The target is a type II toxin-antitoxin system PemK/MazF family toxin from Methanomicrobiales.

Target sequence: MTEEERKNMSSYKKRDVVLAPFSFYPGDTAKVRPAIVLSEESGDLLLVPCSRRLPDSPSAITIDLDDFEEGGLELFEESVVLVAHLTKMPRRKIISKKGRLSKEAFGKIVQRG

Starting minibinder sequence: QRLSEIFTLEEVREMLEIMDILNSIMVGIPGFIASNRGWHIYYRYMDVSDDLEEALAELEAQQ

The two are predicted to dock like this:
């Protein structure tokens, strides 16, 4: 089984936090970021990326290591959940799973939607 | 620790060109970022890259 086939067979679930490539601007080189799995449909994942930048808005959603119920990313700092950059991505593009958010933290994110 | 207070606009632009090359290399190595060591290196790279992008925006606003 090739590495590409193994990635395509990997199981990702709601609340998982994964590493995946994101490109926010045309012509921009894709950069790998932590992202939250909102849903899974037929081999595609709906993802919300995170950014280390602190929010300048009191309504911004942030997460940190205390929001993980499983695992967590080494060196993870308080991060803003970039809900405006919701991205549908094929499962094979996911680099790895690094943890899973608590139901409470996840609920804050999906309640905005 | 604002990089815009340490480096000039031209210096920041040159560093970001190098950072783009490093990103392309790291992303292109199969399994590198997925490994613990690779992620540690990439995270530090991203930390520096984000600081340089912020400095670029600040310096360009001063033009």
């Amino acid at each position: 089984m090739t590495e590409e086939e193994r990635k395509n067979m990997s199981s990702y679930k709601k609340r998982d936090v994964v590493l995946a490539p994101f490109s926010f601007y045309p012509g921009d080189t894709a950069k790998v970021r932590p992202a939250i799995v909102l849903s899974e449909e037929s081999g595609d994942l709906l993802l919300v990326p995170c950014s280390r930048r602190l929010p300048d808005s009191p309504s911004a959603i942030t997460i940190d290591l205390d929001d993980f119920e499983e695992g967590g990313l080494e060196l993870f700092e308080e991060s803003v959940v970039l809900v405006a950059h919701l991205t549908k991505m094929p499962r094979r593009k996911i680099i790895s799973k690094k943890g899973r958010l608590s139901k409470e933290a996840f609920g804050k994110i999906v309640q905005r939607g | 620790q604002r990089l815009s207070e340490i480096f000039t606009l031209e210096e920041v632009r040159e560093m970001l060109e190098i950072m783009d090359i490093l990103n392309s290399i790291m992303v292109g190595i199969p399994g590198f970022i997925a490994s613990n060591r690779g992620w540690h290196i990439y995270y530090r790279y991203m930390d520096v890259s984000d600081d340089l992008e912020e400095a670029l925006a600040e310096l360009e606003a001063q033009q």

All structures and binding outcomes described here are computed predictions, not measurements.

## Variant 1: Y42F

True or false: relative to the starting design, our first template, Y42F is predicted to favor binding.

Result: False; it strongly disfavors predicted binding. Y42, in the binder's second helix, rests against target V32 and hydrogen-bonds to its backbone. Phenylalanine keeps the ring but lacks the hydroxyl, and the binder can no longer be placed reliably, suggesting that this bond is an anchor.

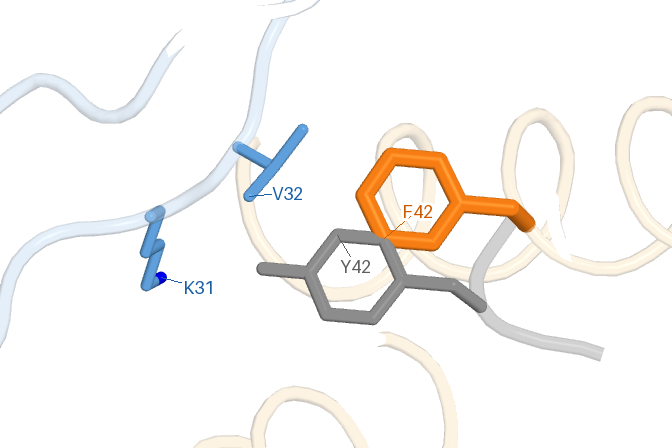
Y42F near target K31 and V32, with the old side chain gray, the new one orange and target residues blue. These views use one predicted model apiece and draw its polar contacts as dashes; the text counts only contacts that most of the models share.

## Variant 2: N23S/W39K

What happens to binding in the N23S/W39K variant?

Result: It likely drops sharply. In the template, N23 on the first helix hydrogen-bonds to the backbone of target A30, while W39 on the second touches target L19. The variant's placement is uncertain. Serine may be too short and lysine a poor partner for leucine, but their effects cannot be separated.

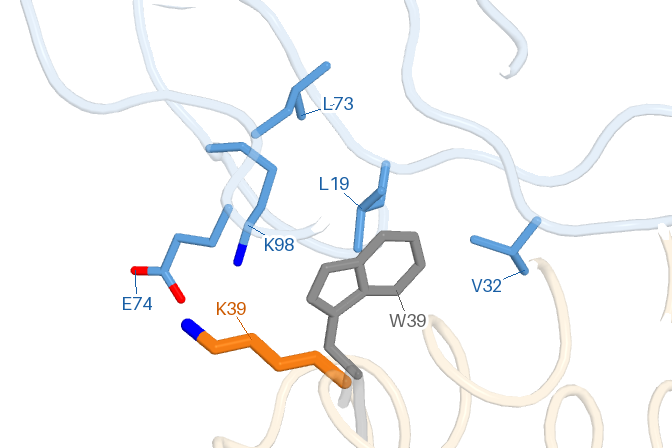
W39K with target L19, V32, L73, E74 and K98.

## Variant 3: N23W/D50E

Up, down, or flat: how does N23W/D50E affect predicted binding?

Result: Far down, with no dependable bound arrangement. Tryptophan replaces the small amide that bonds to target A30, while glutamate lengthens a second-helix residue that only grazes target R52. Losing the backbone bond is a plausible cause, though neither mutation is tested alone.

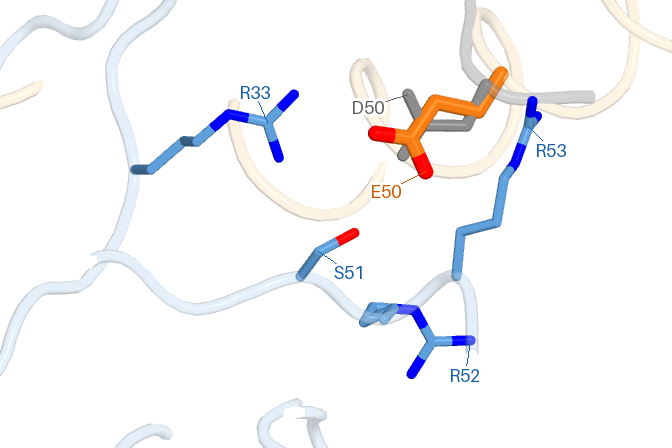
D50E beside target R33, S51, R52 and R53.

## Variant 4: G31H/W39A

Is there any binding benefit from G31H/W39A?

Result: None; it is a predicted liability. Binder loop residue G31 has no consistent target contact, but histidine could restrict the loop's shape. Alanine removes the large ring that meets target L19. Either might explain why the modelled complex becomes uncertain.

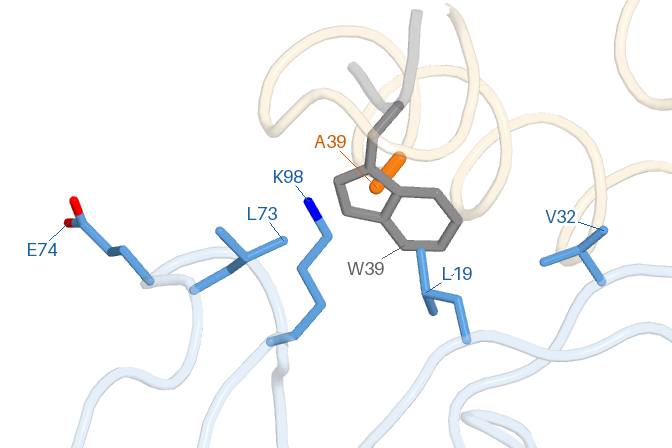
W39A amid target L19, V32, L73, E74 and K98.

## Variant 5: Y43F

With Y43F, would you expect a stronger or weaker binder?

Result: Neither; predicted binding is comparable. Binder Y43, in the second helix, lies against target R52 and L75 and hydrogen-bonds to the L75 backbone. Phenylalanine loses the bond, keeps both neighbors and also touches target E77. Unlike the hydroxyl at position 42, this one appears dispensable.

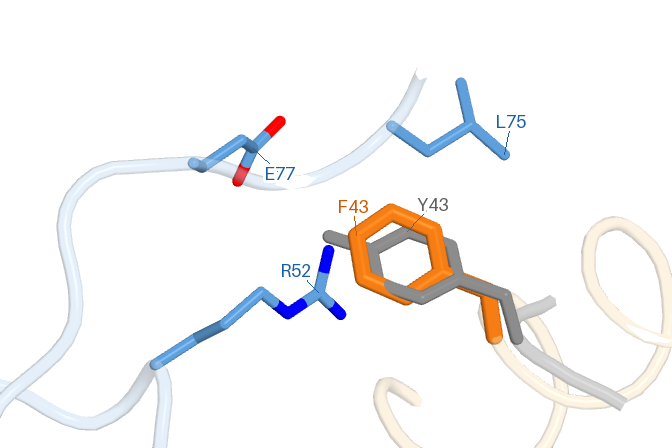
Y43F with target R52, L75 and E77.

## Variant 6: N23Y/I33W

True or false: N23Y/I33W would favor predicted binding over the template.

Result: False; it is expected to disfavor binding. The binder gives up the asparagine that bonds to target A30 and the loop isoleucine that nestles against target V32 and I95. Bulky aromatics may fit these sites poorly, but no trustworthy structure emerges to show it.

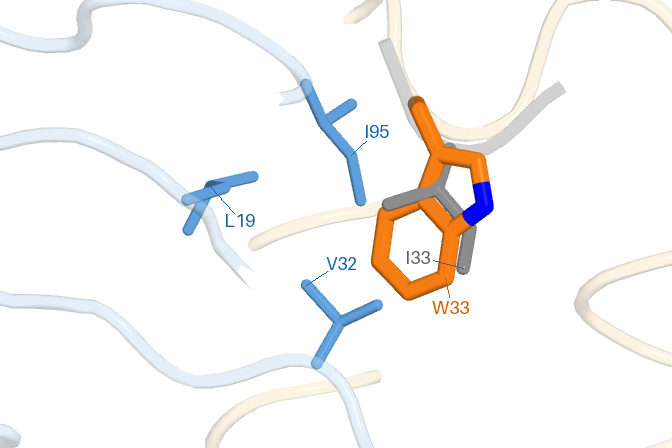
I33W near target L19, V32 and I95.

## Variant 7: V27M/H40R

What happens to binding with V27M/H40R?

Result: It likely goes up, and this variant becomes the template. On the first helix, V27 hardly reaches target V32, whereas the longer methionine contacts both A30 and V32. On the second, H40 leans on target L75, whereas arginine forms a salt bridge with target E74. Binder W39 also gains contact with target K98. Fuller nonpolar packing and charge pairing may both contribute.

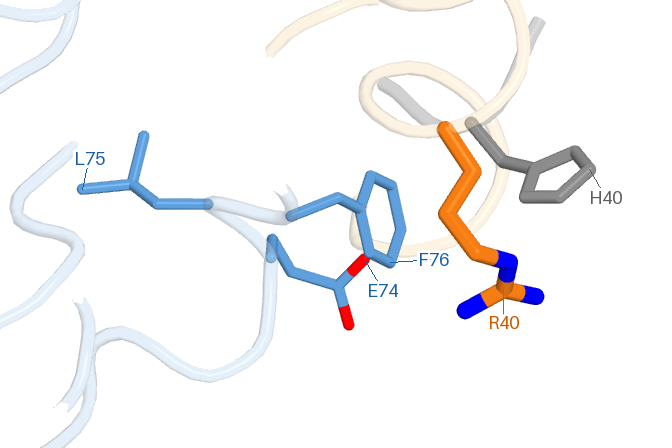
H40R beside target E74, L75 and F76.

## Variant 8: S35G

Up, down, or flat: where does S35G take predicted binding?

Result: Flat, so the template keeps S35. Serine and glycine at this loop position both merely brush target K98, leaving little to gain or lose. Binder W39 loses its contact with K98 at no evident cost.

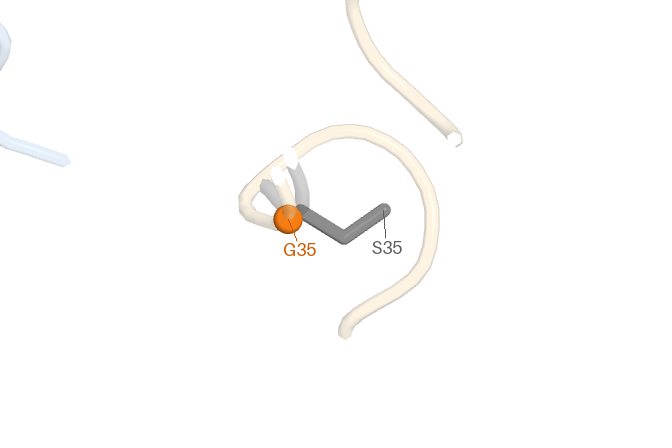
S35G, with no target residue close enough to be drawn.

## Variant 9: D50L

Does D50L bring any binding benefit?

Result: Yes, a predicted benefit, and L50 joins the template. Aspartate here touches target R53, while leucine lies against both R52 and R53. Binder Y43 gains a backbone hydrogen bond to R52, and binder D47 loses its packing against that residue. Arginine has a hydrocarbon stem beneath its charged tip, which may explain why leucine suits this basic patch.

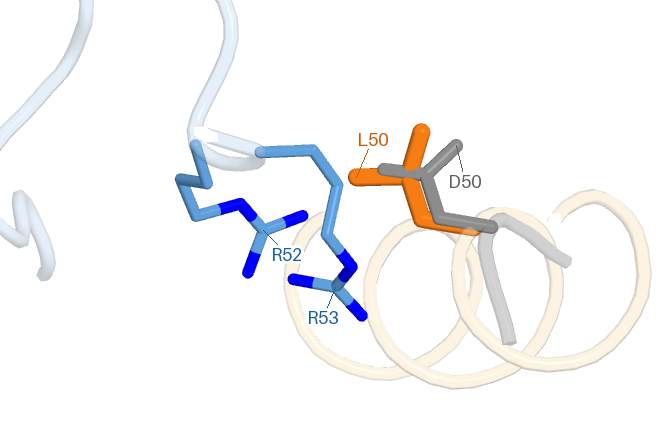
D50L with target R52 and R53.

## Variant 10: Y42D/L50Q

Would you expect Y42D/L50Q to make a stronger or weaker binder?

Result: Much weaker, by prediction, and without a credible docked position. Aspartate has neither tyrosine's ring to cover target V32 nor its reach to that backbone. Glutamine makes the residue facing target R52 and R53 polar. Given Y42F, the change at position 42 could be enough to explain the loss.

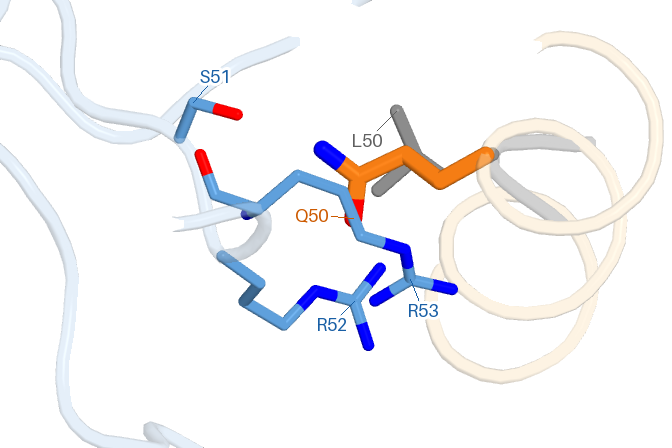
L50Q, laid onto the earlier design's pose, near target S51, R52 and R53.

## Variant 11: Y42M/Y43W

True or false: Y42M/Y43W is predicted to improve on the template.

Result: False; computed binding is far worse. Methionine still touches target V32 but loses the bond to its backbone. Tryptophan keeps contact with target R52 and L75 and adds P34, though the backbone bond to R52 disappears. Binder Y45 and D47 gain packing against target K31 and R52, respectively. The added contact apparently cannot replace the lost hydrogen bonds.

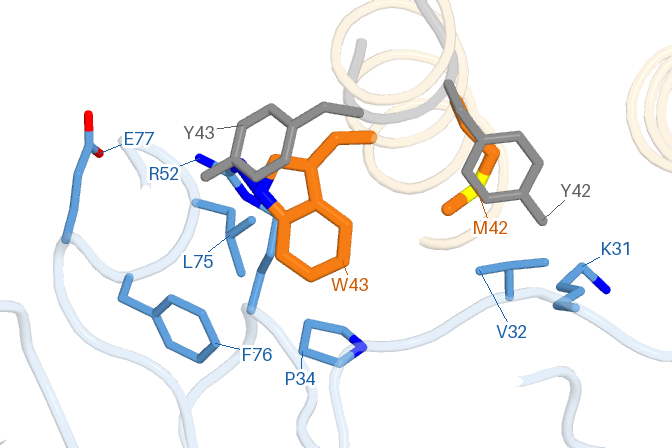
Y42M/Y43W among target K31, V32, P34, R52, L75, F76 and E77.

## Variant 12: Y43Q

What happens to binding in the Y43Q variant?

Result: It likely stays put. Glutamine gives up tyrosine's contacts with target R52 and L75 and hydrogen-bonds to the backbone of target E74, as binder W39 now does too. These polar contacts may offset the lost packing. The template retains Y43.

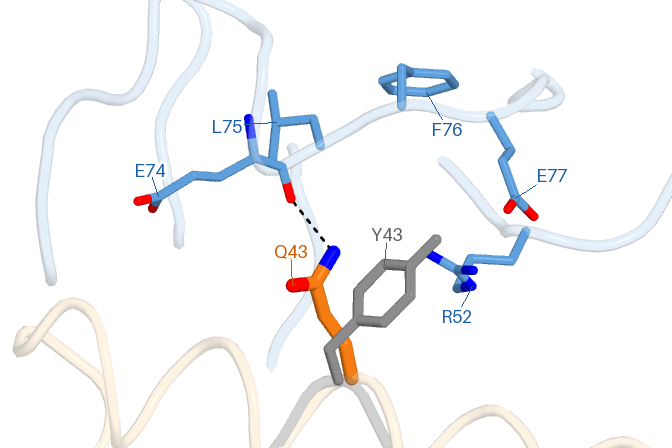
Y43Q with target R52, E74, L75, F76 and E77.

## Variant 13: Y43R/L50D

Up, down, or flat: how does Y43R/L50D affect modelled binding?

Result: Flat, and neither mutation is kept. As with Y43Q, binder residues 43 and 39 both bond to the target E74 backbone. Aspartate at 50 touches target R53 but loses leucine's contact with R52, while binder D47 no longer sits near the like-charged target E77. Gains and losses may cancel.

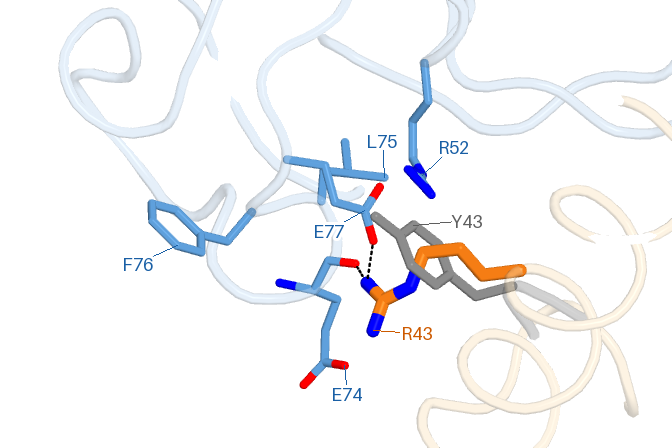
Y43R near target R52, E74, L75, F76 and E77.

## Variant 14: D20Q/M27W

Any binding benefit from D20Q/M27W?

Result: None; it is a large predicted liability. First-helix D20 skims target T29 and K31, and glutamine skims only T29. Tryptophan retains methionine's contacts with target A30 and V32, adds P21 and bonds to the A30 backbone. Binder N36 and W39 also gain contacts with target K98 and V32, respectively. These mostly favorable-looking changes do not explain the loss.

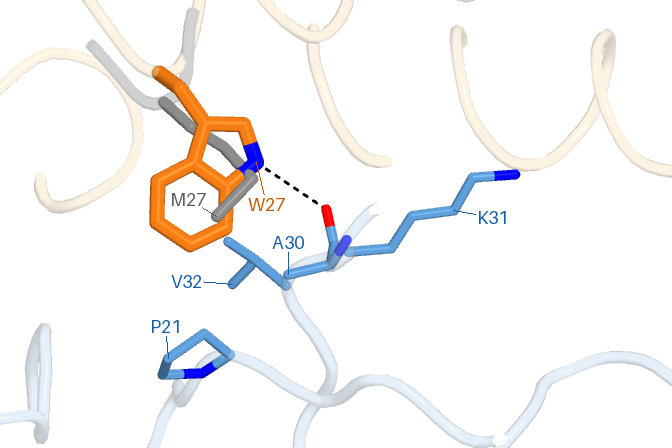
M27W beside target P21, A30, K31 and V32.

## Variant 15: A34Q/R40Y

If A34Q/R40Y were made, would you predict a stronger or weaker binder?

Result: Much weaker, as modelled. In the template, loop residue A34 touches target I95 and uses its backbone to bond to target K98, while R40 lies against target L75. The variant has no reliable placement. Glutamine may crowd the loop, and tyrosine removes a positive charge near target E74.

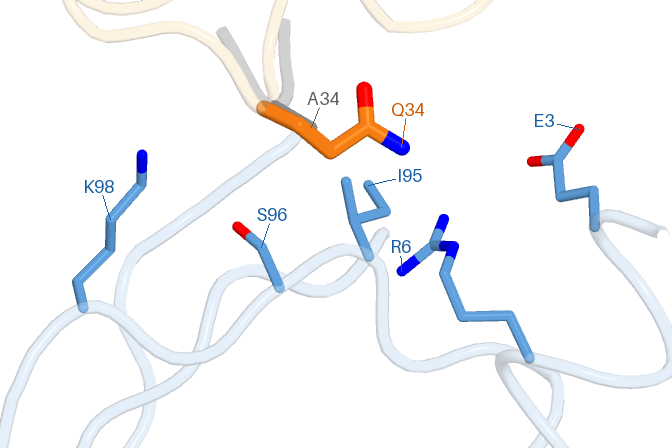
A34Q with target E3, R6, I95, S96 and K98.

## Variant 16: A34V/M46D

True or false: A34V/M46D is expected to favor binding.

Result: False; predicted binding falls steeply, and the bound geometry is unresolved. Branched valine may disturb the loop's approach to target I95 and K98. In the second helix, M46 lies along target K31, and a short aspartate may be unable to replace that packing despite its complementary charge. Either mutation could be responsible.

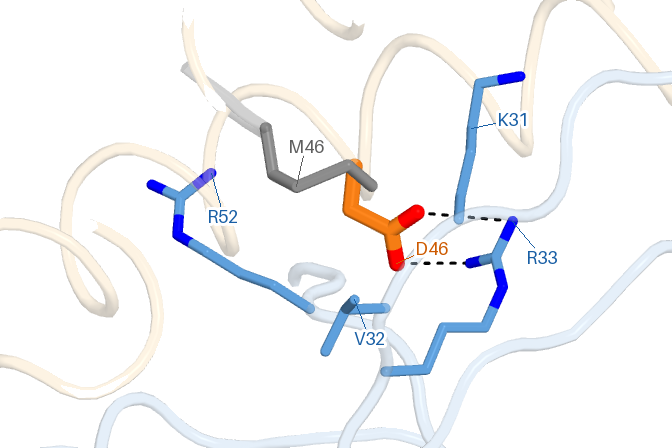
M46D near target K31, V32, R33 and R52.

## Variant 17: Y43L

What happens to binding with Y43L?

Result: It likely holds steady, and the template stands. Leucine still touches target R52 but loses the backbone bond to it and the contact with target L75. Binder D47 is also no longer close to target E77. Position 43 again appears tolerant of quite different side chains.

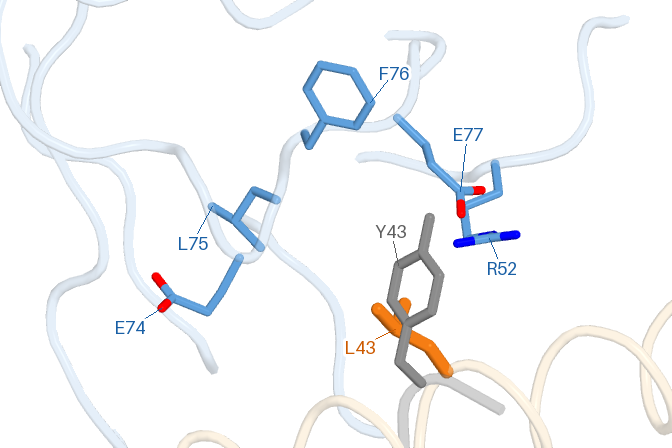
Y43L beside target R52, E74, L75, F76 and E77.

## Variant 18: D47Q/S49D

Up, down, or flat: how does D47Q/S49D affect predicted binding?

Result: Up, and both second-helix mutations enter the template. D47 forms salt bridges with target R52 and R53 but sits near the negative target E77. Neutral glutamine avoids that repulsion and hydrogen-bonds to R52. At 49, aspartate turns serine's hydrogen bond with target K31 into a salt bridge.

Nearby, binder D51 gains a salt bridge with target R52, and binder W39 bonds to the target E74 backbone. Binder Y43 lets go of R52, and L50 of R53. Better charge matching plausibly outweighs these losses, though neither mutation can be credited alone.

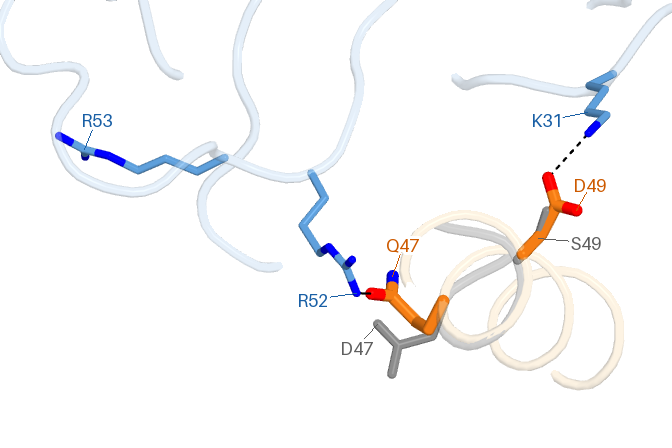
D47Q/S49D with target K31, R52 and R53.

## Variant 19: L50D

Is there any binding benefit from L50D on this template?

Result: None; it is a predicted liability, so L50 stays. Aspartate trades leucine's packing against target R52 for a salt bridge, and adds contact and a backbone bond with target R53. However, binder Q47 loses its bond to R52. With binder D51 already paired to that arginine, another acid may be worth less than nonpolar cover. This agrees with D50L, while in Y43R/L50D the accompanying mutation may mask the cost.

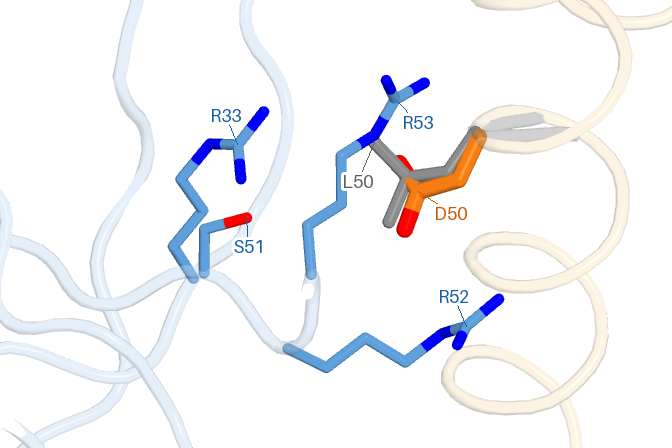
L50D near target R33, S51, R52 and R53.

## The best design and what the target wants

The best design overall is variant 18, carrying V27M/H40R/D47Q/S49D/D50L. It is predicted to bind far better than the starting design, with a confidently modelled interface.

Final sequence: QRLSEIFTLEEVREMLEIMDILNSIMMGIPGFIASNRGWRIYYRYMQVDLDLEEALAELEAQQ

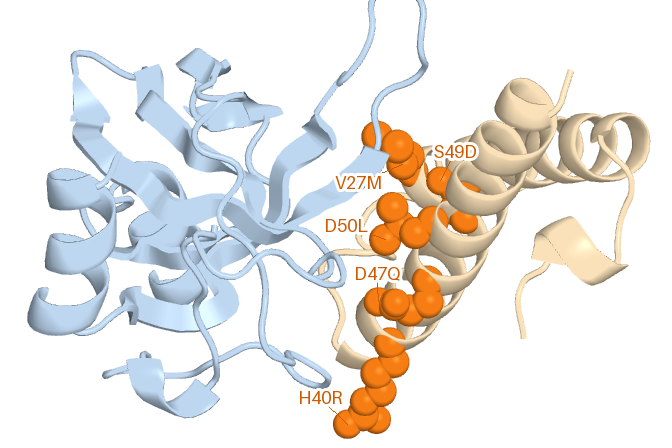
The final complex, with the target pale blue, the binder pale orange and side chains that differ from the start as orange spheres.

The predictions favor a binder that hydrogen-bonds to the target's backbone around A30 and V32. Tyrosine at binder position 42 is the clearest requirement, since removing just its hydroxyl is very costly. Asparagine at 23 also appears important, although it is only changed alongside other residues.

Around these bonds, the predictions favor well-fitted nonpolar side chains: binder M27 against target A30 and V32, I33 against V32 and I95, W39 against L19 and P34, and M46 against R33. A small alanine at 34 seems to suit the loop's backbone bond to target K98. Binder positions 35 and 43 tolerate the changes tried singly.

Toward the target's charged residues, the favored design offers arginine at 40 for E74, acids at 49 and 53 for K31, and an acid at 51 for R52. That same target arginine also receives a neutral amide from position 47 and a leucine from 50. The predictions argue against losing the Y42 hydroxyl or assuming that every target arginine needs another acid. More tentatively, they disfavor replacing W39 or M46, adding bulk at 23, 27, 33 or 34, and placing a negative charge near target E77.